A tryptophan in a loop just beyond a helix marks the target site on the YcaO domain-containing protein of Roseburia intestinalis. The binder is a nanobody (VHH), numbered sequentially along its chain. All structures and binding effects described here are computed rather than measured.

Target sequence: MERNIEIIDKLHSYVWAKENEIVIKEYFVDNITFDNLRDCLIGNAKILEEDFEKQIYVVTVDSGINNMNGALIVIQRVDNNKLSLAGYAREGWINQHTAEKAILKIIEQIKSKYKECALL

Starting binder sequence: QVQLVESGGSLVQPGGSLRLSCAASGRYASRYDMGWFRQAPGKEREFVAAIDQFFGNTNYADSAKGRFTLSRDNTKNTVYLQMNSLKPDDTAVYYCAATKNFGATPKAEEYPYWGQGTQVTVSS

The two are predicted to dock like this:
């Protein structure tokens, strides 16, 4: 069973990323709606695309450091209780874990509004 | 599929200035990093400058720093290379290139899409 096909396909419409360069995370979040997810993203990420039909946001999360790459994150609300995220960032010779850190930034904002949010 | 059209190449005197343009068209043209490379006769193609589509970061070759400025007009999907203080060594065909590998990469092999080139000649 191939999970996360839609978010990986969406990511590939923006960037060429090898499978091992994509960070995939899934989170339980109690009773999250598409609009509430948007509220968690505003001010913390730049929204590039909103796809209500597929329940997908495409966002960028800035590195916070001038002239350094951030991360591209595709987020799907799979159902009322599950988020799937695919992240990609250009790394140099030393992996800075940029995409994983960006996902955690987003998740911290969700945790500030939802009592139950846990890595699956 | 992106198509790239360069313009602005000309003959200029040493110390002069020139602005090159590259217009991108096609499906998803707005999602590509864009860069400039150049190739002088008998030499290998070399990186000049690139700009990241998502974060706006720029990367310049040492030979371009301080003299060349790359900018992007996202409403036109066009990048501009402003070249100042031109030297005879800047004489080359200048190529626009595009890639989905963001980060303003200087590596030509990471750019699958290329324009036709525009000639810049710096001569007294």
């Amino acid at each position: 069973m191939e999970r996360n096909i839609e978010i990986i396909d969406k990511l590939h419409s923006y960037v060429w990323a090898k499978e091992n360069e994509i960070v995939i995370k899934e989170y339980f979040v109690d009773n999250i709606t598409f609009d509430n997810l948007r509220d968690c993203l505003i001010g913390n990420a730049k929204i590039l695309e909103e796809d209500f039909e597929k329940q997908i946001y495409v966002v960028t999360v800035d590195s916070g450091i001038n002239n350094m790459n951030g991360a591209l994150i595709v987020i799907q609300r799979v159902d009322n209780n599950k988020l799937s995220l695919a992240g990609y960032a250009r790394e140099g010779w030393i992996n800075q874990h940029t995409a994983e850190k960006a996902i955690l930034k987003i998740i911290e904002q969700i945790k500030s509004k939802y009592k139950e949010c846990a890595l699956l | 599929q992106v198509q790239l059209v360069e313009s602005g190449g000309s003959l200029v005197q040493p110390g002069g200035s020139l602005r090159l343009s590259c217009a991108a068209s096609g499906r998803y043209a707005s999602r590509y990093d864009m860069g400039w490379f150049r190739q002088a006769p008998g030499k290998e193609r070399e990186f000049v400058a690139a700009i990241d589509q998502f974060f706006g970061n720029t990367n310049y070759a040492d030979s371009a720093k301080g003299r060349f400025t790359l900018s992007r007009d996202n409403t036109k999907n066009t990048v501009y290379l402003q070249m100042n203080s031109l030297k005879p060594d800047d004489t080359a065909v200048y190529y626009c290139a595009a890639t989905k590998n963001f980060g303003a990469t200087p590596k030509a092999e990471e750019y699958p899409y290329w324009g036709q080139g525009t000639q810049v000649t710096v001569s007294s």

At the start, binder Arg31 in CDR1 engages target Ser13, Tyr14 and Glu49. In CDR2, Phe54 and Phe55 rest around target Thr60, while CDR3 spans target Val15, Trp16, Tyr88 and Arg90. Each trial edits the binder and is compared with the best design so far.

## Trial 1: CDR2 and CDR3

The effect of Asn57→Gln + Thr58→Gly + Glu110→Gln on predicted binding is strongly detrimental, and the variant cannot be placed reliably. Binder Asn57 and Thr58 originally hydrogen-bond to target Met68 and Asn67, and Glu110 forms a salt bridge with target Arg90. Added length, a looser backbone or the missing charge could each be responsible.

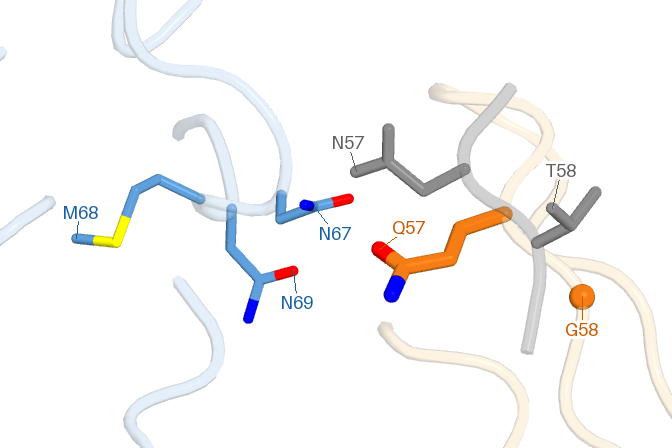
Asn57→Gln and Thr58→Gly beside target Asn67, Met68 and Asn69, with old side chains gray, new ones orange and target residues blue. The close-ups each come from a single predicted structure, whose polar contacts are dashed; the discussion ignores those that don't recur across predictions.

## Trial 2: positions 52 and 55

With Asp52→Asn + Phe55→Ile in place, the binder is predicted to bind about as before, so the starting design stays. Either residue at 52 only grazes target Asn69. Ile55 keeps the ring's contacts with target Thr60 and Gly70 but loses Ala71. New contacts from binder Tyr32 and Lys100 may offset the losses.

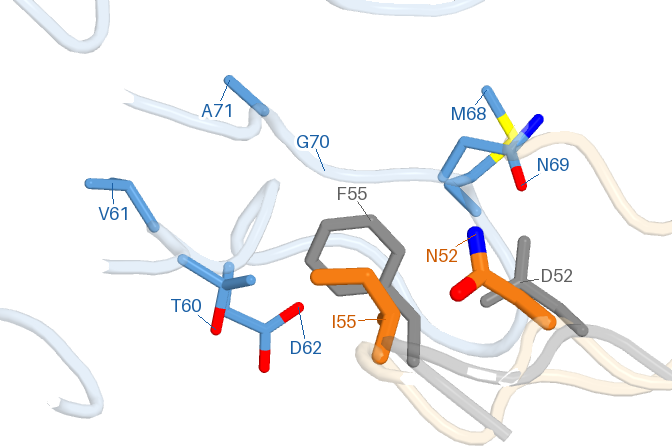
Phe55→Ile and Asp52→Asn near target Thr60, Asn69, Gly70 and Ala71.

## Trial 3: positions 100 and 101

For Lys100→Arg + Asn101→Gln, the verdict is a predicted gain, and both edits carry forward. In CDR3, Lys100 lies against target Val15 and Trp16; Arg100 stays on Trp16 and hydrogen-bonds to the backbone of Ser13 and Trp16. Gln101 bonds to target Arg90 and the Trp16 backbone, which the shorter asparagine hardly reaches. Either edit could supply the benefit.

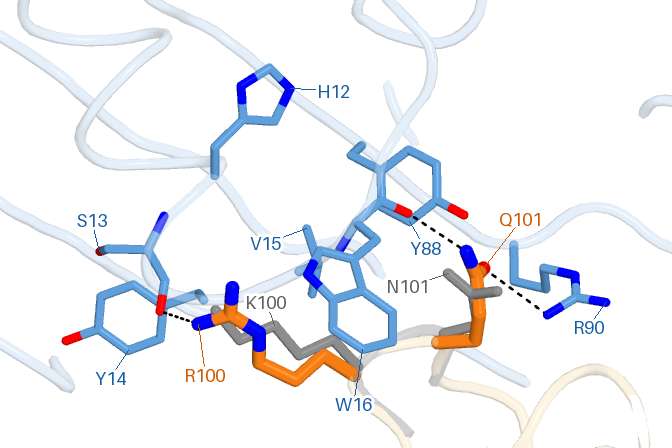
Lys100→Arg and Asn101→Gln with target Ser13, Val15, Trp16 and Arg90.

## Trial 4: position 103

The effect of Gly103→Ala on predicted binding is favorable, and the edit is kept. Glycine merely brushes target Asn69, whereas alanine rests against target Arg90. Binder Phe102 also gains target Ala71 and Leu72, though Phe54 loses Val15. The methyl group plausibly fills a small gap and steadies CDR3.

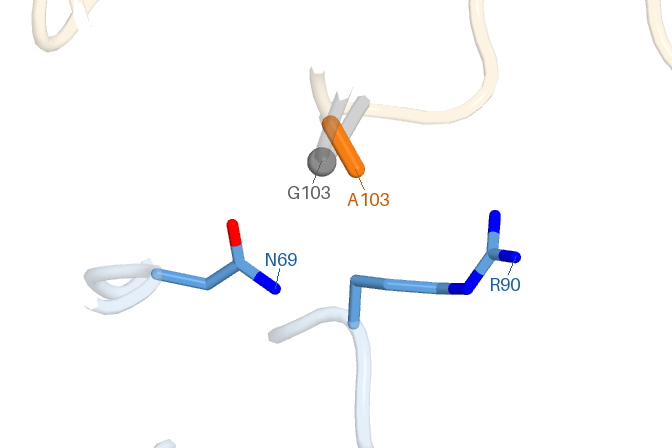
Gly103→Ala with target Asn69 and Arg90.

## Trial 5: positions 101 and 102

Once Gln101→Arg + Phe102→Leu is introduced, the binder is predicted to bind more tightly, making this the best design so far. Position 101 trades its bond to target Arg90 for hydrogen bonds with the Trp16 backbone and Tyr88. Leu102 retains target Val15 and Tyr88 but gives up Ala71 and Leu72. Leucine may fit this nonpolar patch more easily, although neither edit is tested alone.

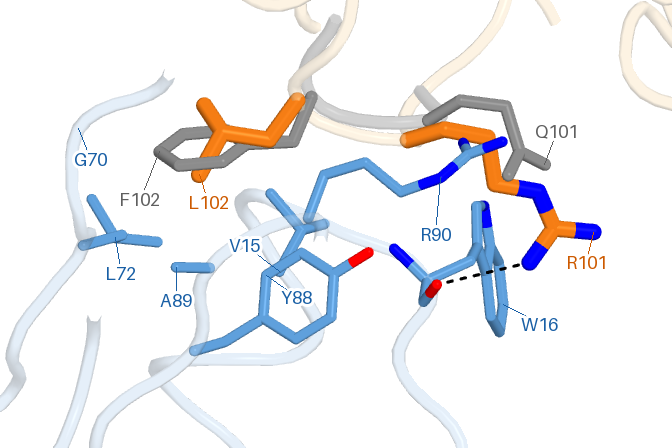
Phe102→Leu and Gln101→Arg among target Val15, Trp16, Leu72, Tyr88 and Arg90.

## Trial 6: position 102

For Leu102→Asp, the verdict is a large predicted loss, with no dependable bound arrangement. Leucine sits against target Val15 and Tyr88. A carboxylate there would probably shed water without finding compensating partners, which suggests that the position needs a hydrophobic side chain.

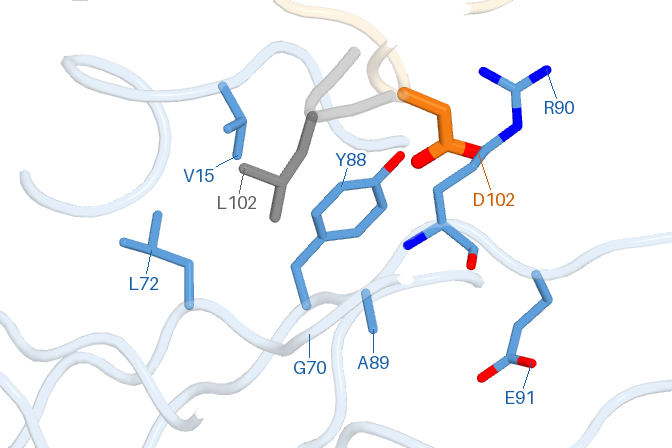
Leu102→Asp laid onto the earlier design's pose, near target Val15, Leu72 and Tyr88.

## Trial 7: positions 101 and 102

The effect of Arg101→Pro + Leu102→Phe on predicted binding is severely detrimental, leaving the docking uncertain. Earlier designs accommodate Phe102 against target Val15 and Tyr88, so proline is the likelier cause. It constrains the loop and lacks a backbone NH, at a position where arginine bonds to target Trp16 and, through its own backbone, to Tyr88.

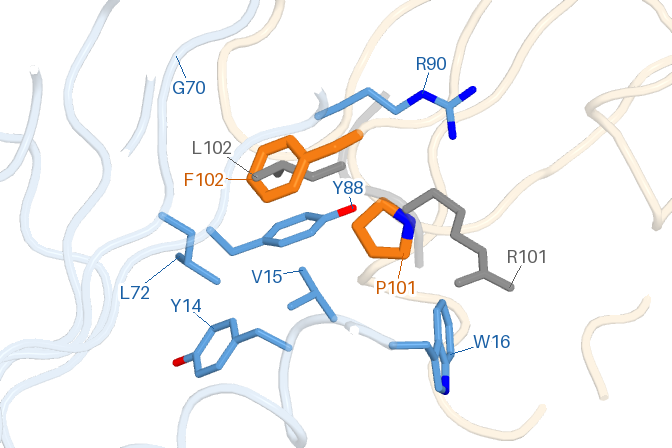
Leu102→Phe and Arg101→Pro near target Val15, Trp16 and Tyr88.

## Trial 8: position 52

With Asp52→Ser, the binder is expected to bind much as before, and the edit is set aside. Aspartate's marginal contact with target Asn69 disappears, while binder Asn57 gains contact with target Met68 and a hydrogen bond to Asn69. Position 52 appears to contribute little directly.

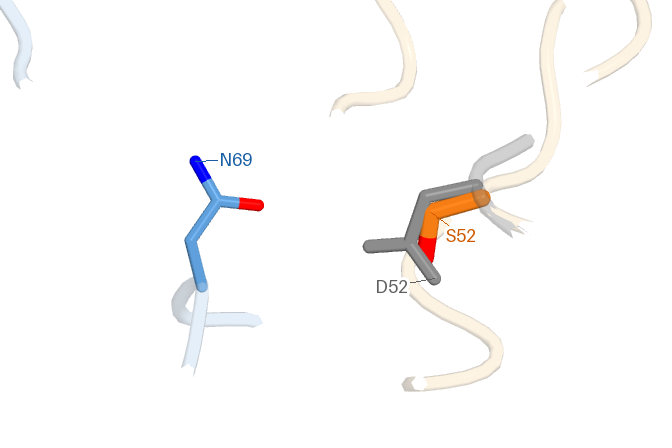
Asp52→Ser beside target Asn69.

## Trial 9: position 31

For Arg31→Tyr, the verdict is a large predicted loss, and no trustworthy complex emerges. Arginine lies along target Tyr14 and hydrogen-bonds to it and to Ser13. A rigid, neutral ring probably cannot reproduce these bonds from a branched, positively charged tip.

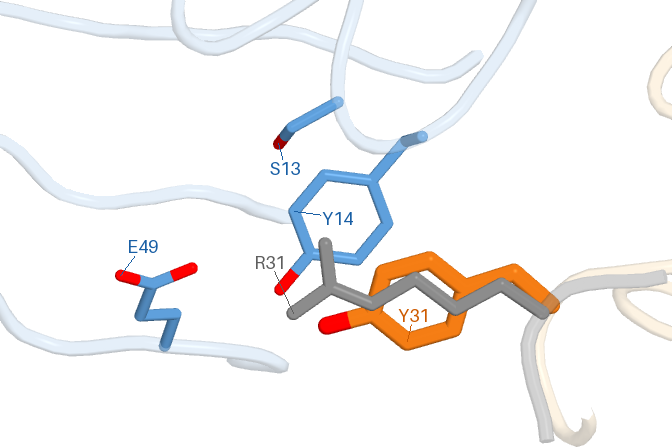
Arg31→Tyr laid onto the earlier design's pose, with target Ser13, Tyr14 and Glu49.

## Trial 10: positions 55 and 100

The effect of Phe55→Asn + Arg100→Lys on predicted binding is strongly unfavorable, and the binder's placement becomes unreliable. Phe55 covers target Thr60, Asp62, Gly70 and Ala71, while Arg100 engages Ser13, Val15 and Trp16. Because the starting design docks with Lys100, suspicion falls mainly on replacing the broad nonpolar ring with a small amide.

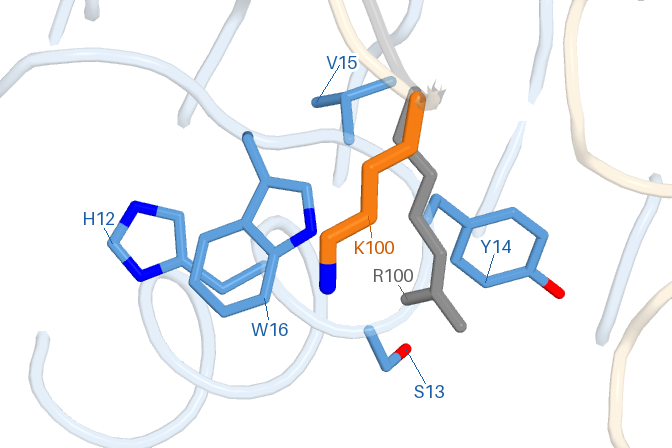
Arg100→Lys laid onto the earlier design's pose, beside target Ser13, Val15 and Trp16.

## Trial 11: positions 103 and 105

Once Ala103→Gly + Thr105→Val is introduced, the binder is predicted to bind more loosely, so the trial 5 design stands. Glycine gives up alanine's close contact with target Arg90, which either residue at 105 only skims. Binder Glu110 loses its salt bridge to Arg90, and Leu102 leaves target Val15. This agrees with trial 4, though valine may contribute.

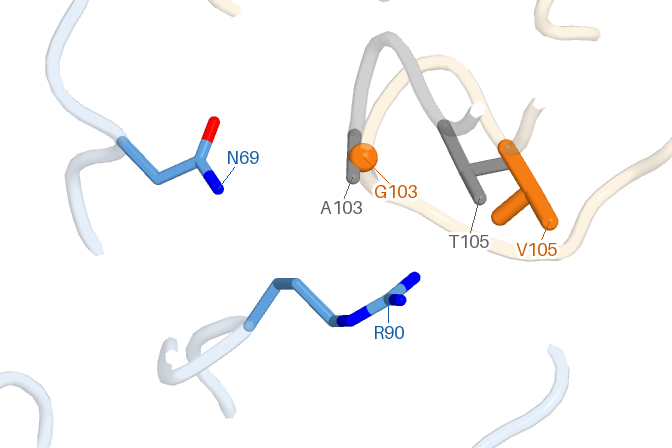
Ala103→Gly and Thr105→Val with target Asn69 and Arg90.

## Trial 12: positions 52, 57 and 101

For Asp52→Ser + Asn57→Ser + Arg101→Gln, the verdict is a predicted gain, and all three edits carry forward. Ser57 stays against target Asn67 and exchanges asparagine's bond to the Met68 backbone for one to Asn69. Gln101 bonds to target Arg90 in place of Trp16 and Tyr88. Binder Phe55 gains target Asn69, and Arg100 gains Tyr14. Ser52, still peripheral, is neutral alone in trial 8, so the other edits or their combination probably matter more.

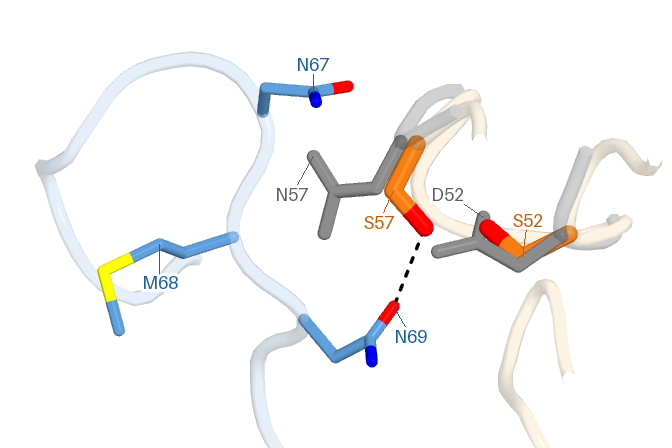
Asn57→Ser and Asp52→Ser beside target Asn67, Met68 and Asn69.

## Trial 13: positions 100 and 103

The effect of Arg100→Trp + Ala103→Lys on predicted binding is strongly detrimental, with no credible docking. Tryptophan may be too bulky where arginine lies against target Tyr14 and Trp16 and bonds to the Ser13 backbone. Lysine brings a positive charge to alanine's place beside target Arg90. Either change could disrupt the fit.

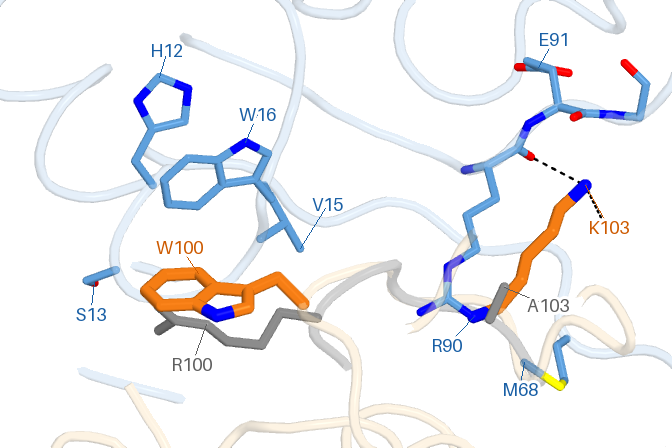
Arg100→Trp and Ala103→Lys near target Ser13, Trp16 and Arg90.

## Trial 14: positions 31 and 113

With Arg31→Lys + Tyr113→Arg, the binder is predicted to bind more loosely, and neither edit is kept. Lys31 still contacts target Tyr14 and bonds to the Ser13 backbone, but loses arginine's other hydrogen bonds and its salt bridge to Glu49. Charge alone seems insufficient to preserve that network. In CDR3, Arg113 also fails to hold tyrosine's contact with target Trp16.

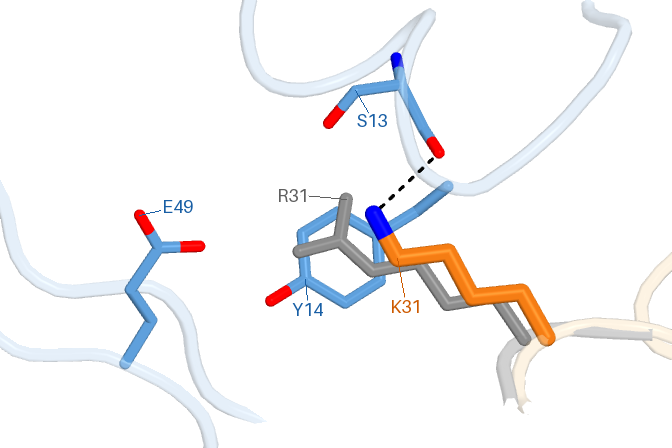
Arg31→Lys with target Ser13, Tyr14 and Glu49.

## Trial 15: position 55

For Phe55→Val, the verdict is a large predicted loss. Valine keeps target Asn69 and Gly70 but misses Thr60 and Ala71, and binder Arg31, Ser57 and Arg100 also lose contacts. Isoleucine still reaches Thr60 in the neutral trial 2, albeit in a different background, so reach probably matters more than aromaticity.

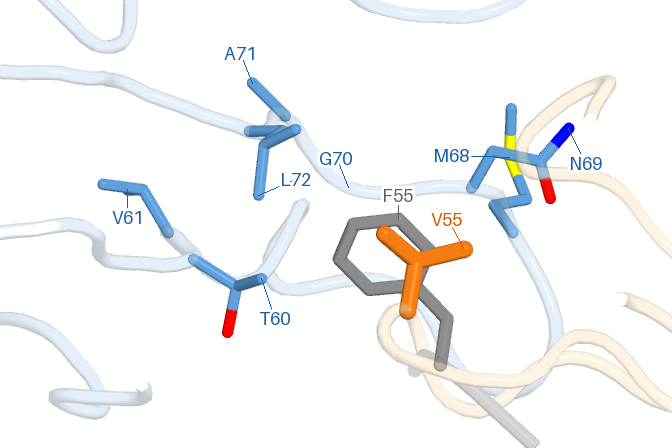
Phe55→Val near target Thr60, Asn69, Gly70 and Ala71.

## Trial 16: positions 54 and 102

The effect of Phe54→Tyr + Leu102→Tyr on predicted binding is strongly unfavorable. Tyr54 retains target Tyr14, Leu48 and Thr60 and adds a bond to the Tyr14 backbone. Tyr102 keeps target Val15 and Tyr88, loses Leu72, touches Asn69 and Ala89, and bonds to Gly70 and Arg90. Binder Tyr32 and Arg100 lose some packing, but the contacts do not explain so large a decline. Burying hydroxyl groups may be costly.

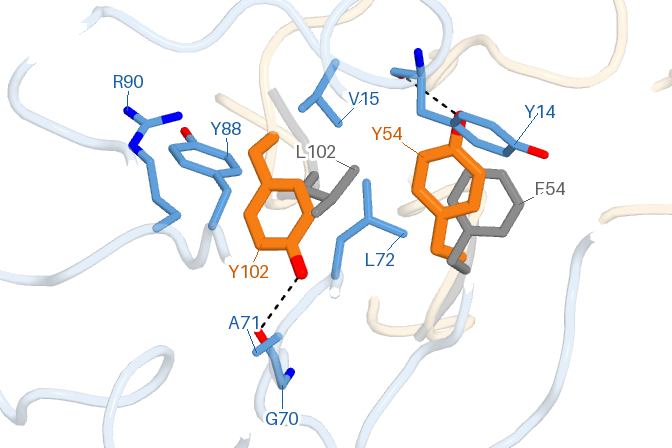
Leu102→Tyr and Phe54→Tyr among target Tyr14, Val15, Gly70, Leu72 and Tyr88.

## Trial 17: positions 32, 54 and 57

Once Tyr32→Gln + Phe54→Gly + Ser57→Glu is introduced, the binder is predicted to bind far more loosely, and its position is uncertain. The edits remove one ring from target Trp16 and another from Tyr14, Leu48 and Thr60. They also put a longer, charged side chain where serine meets target Asn67 and Asn69. Their effects cannot be separated.

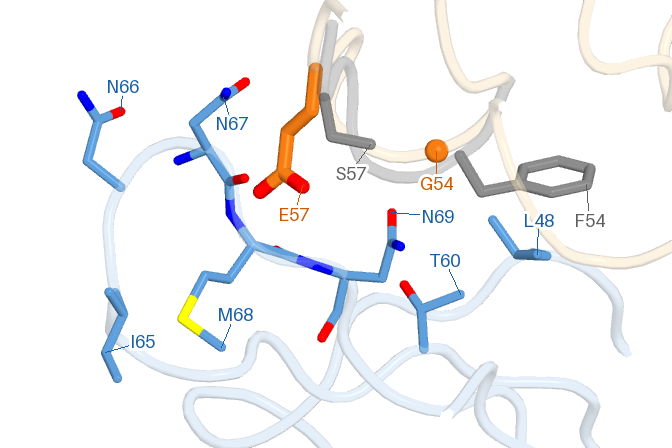
Phe54→Gly and Ser57→Glu laid onto the earlier design's pose, near target Leu48, Thr60, Asn67 and Asn69.

## Trial 18: positions 31 and 58

For Arg31→Leu + Thr58→Ile, the verdict is a predicted loss. Leucine still rests on target Tyr14 but forfeits arginine's hydrogen bonds and the Glu49 salt bridge, and binder Arg100 loses Tyr14. Ile58 preserves threonine's backbone bond to target Asn67, which points to position 31 as the likelier cause.

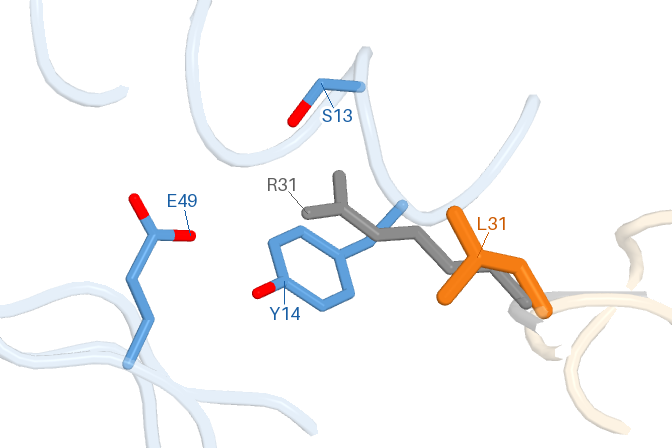
Arg31→Leu with target Ser13, Tyr14 and Glu49.

## The final design

The best design overall comes from trial 12 and carries Asp52→Ser + Asn57→Ser + Lys100→Arg + Asn101→Gln + Phe102→Leu + Gly103→Ala. Its interface is modelled with confidence, and it is predicted to bind far better than the starting design.

Final binder sequence: QVQLVESGGSLVQPGGSLRLSCAASGRYASRYDMGWFRQAPGKEREFVAAISQFFGSTNYADSAKGRFTLSRDNTKNTVYLQMNSLKPDDTAVYYCAATRQLAATPKAEEYPYWGQGTQVTVSS

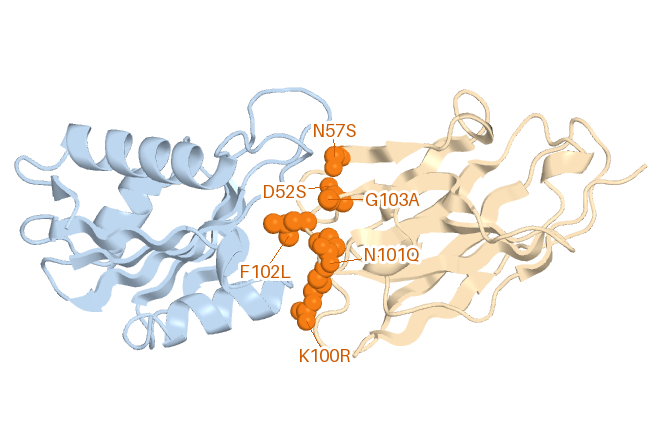
The final complex, with the target pale blue, the binder pale orange and side chains that differ from the start as orange spheres.

## What the target wants

Along target Ser13, Tyr14 and Trp16, the predictions favor arginines at binder positions 31 and 100, which combine packing with hydrogen bonds; Arg31 also pairs with target Glu49. Binder Tyr32, Pro112 and Tyr113 surround Trp16.

The nonpolar patches favor hydrophobic side chains of sufficient reach: binder Phe54 against target Tyr14, Leu48 and Thr60, Phe55 across Thr60, Gly70 and Ala71, and Leu102 against Val15, Leu72 and Tyr88. Target Arg90 is best served by binder Gln101, a small Ala103 and an acidic Glu110, and target Asn67 and Asn69 by a compact, polar Ser57.

The predictions argue against tyrosine at 31, valine at 55 and aspartate at 102. On the less direct evidence of combined edits, they also disfavor other replacements for Arg31, asparagine at 55, proline at 101, tryptophan at 100 paired with lysine at 103, and tyrosines at both 54 and 102.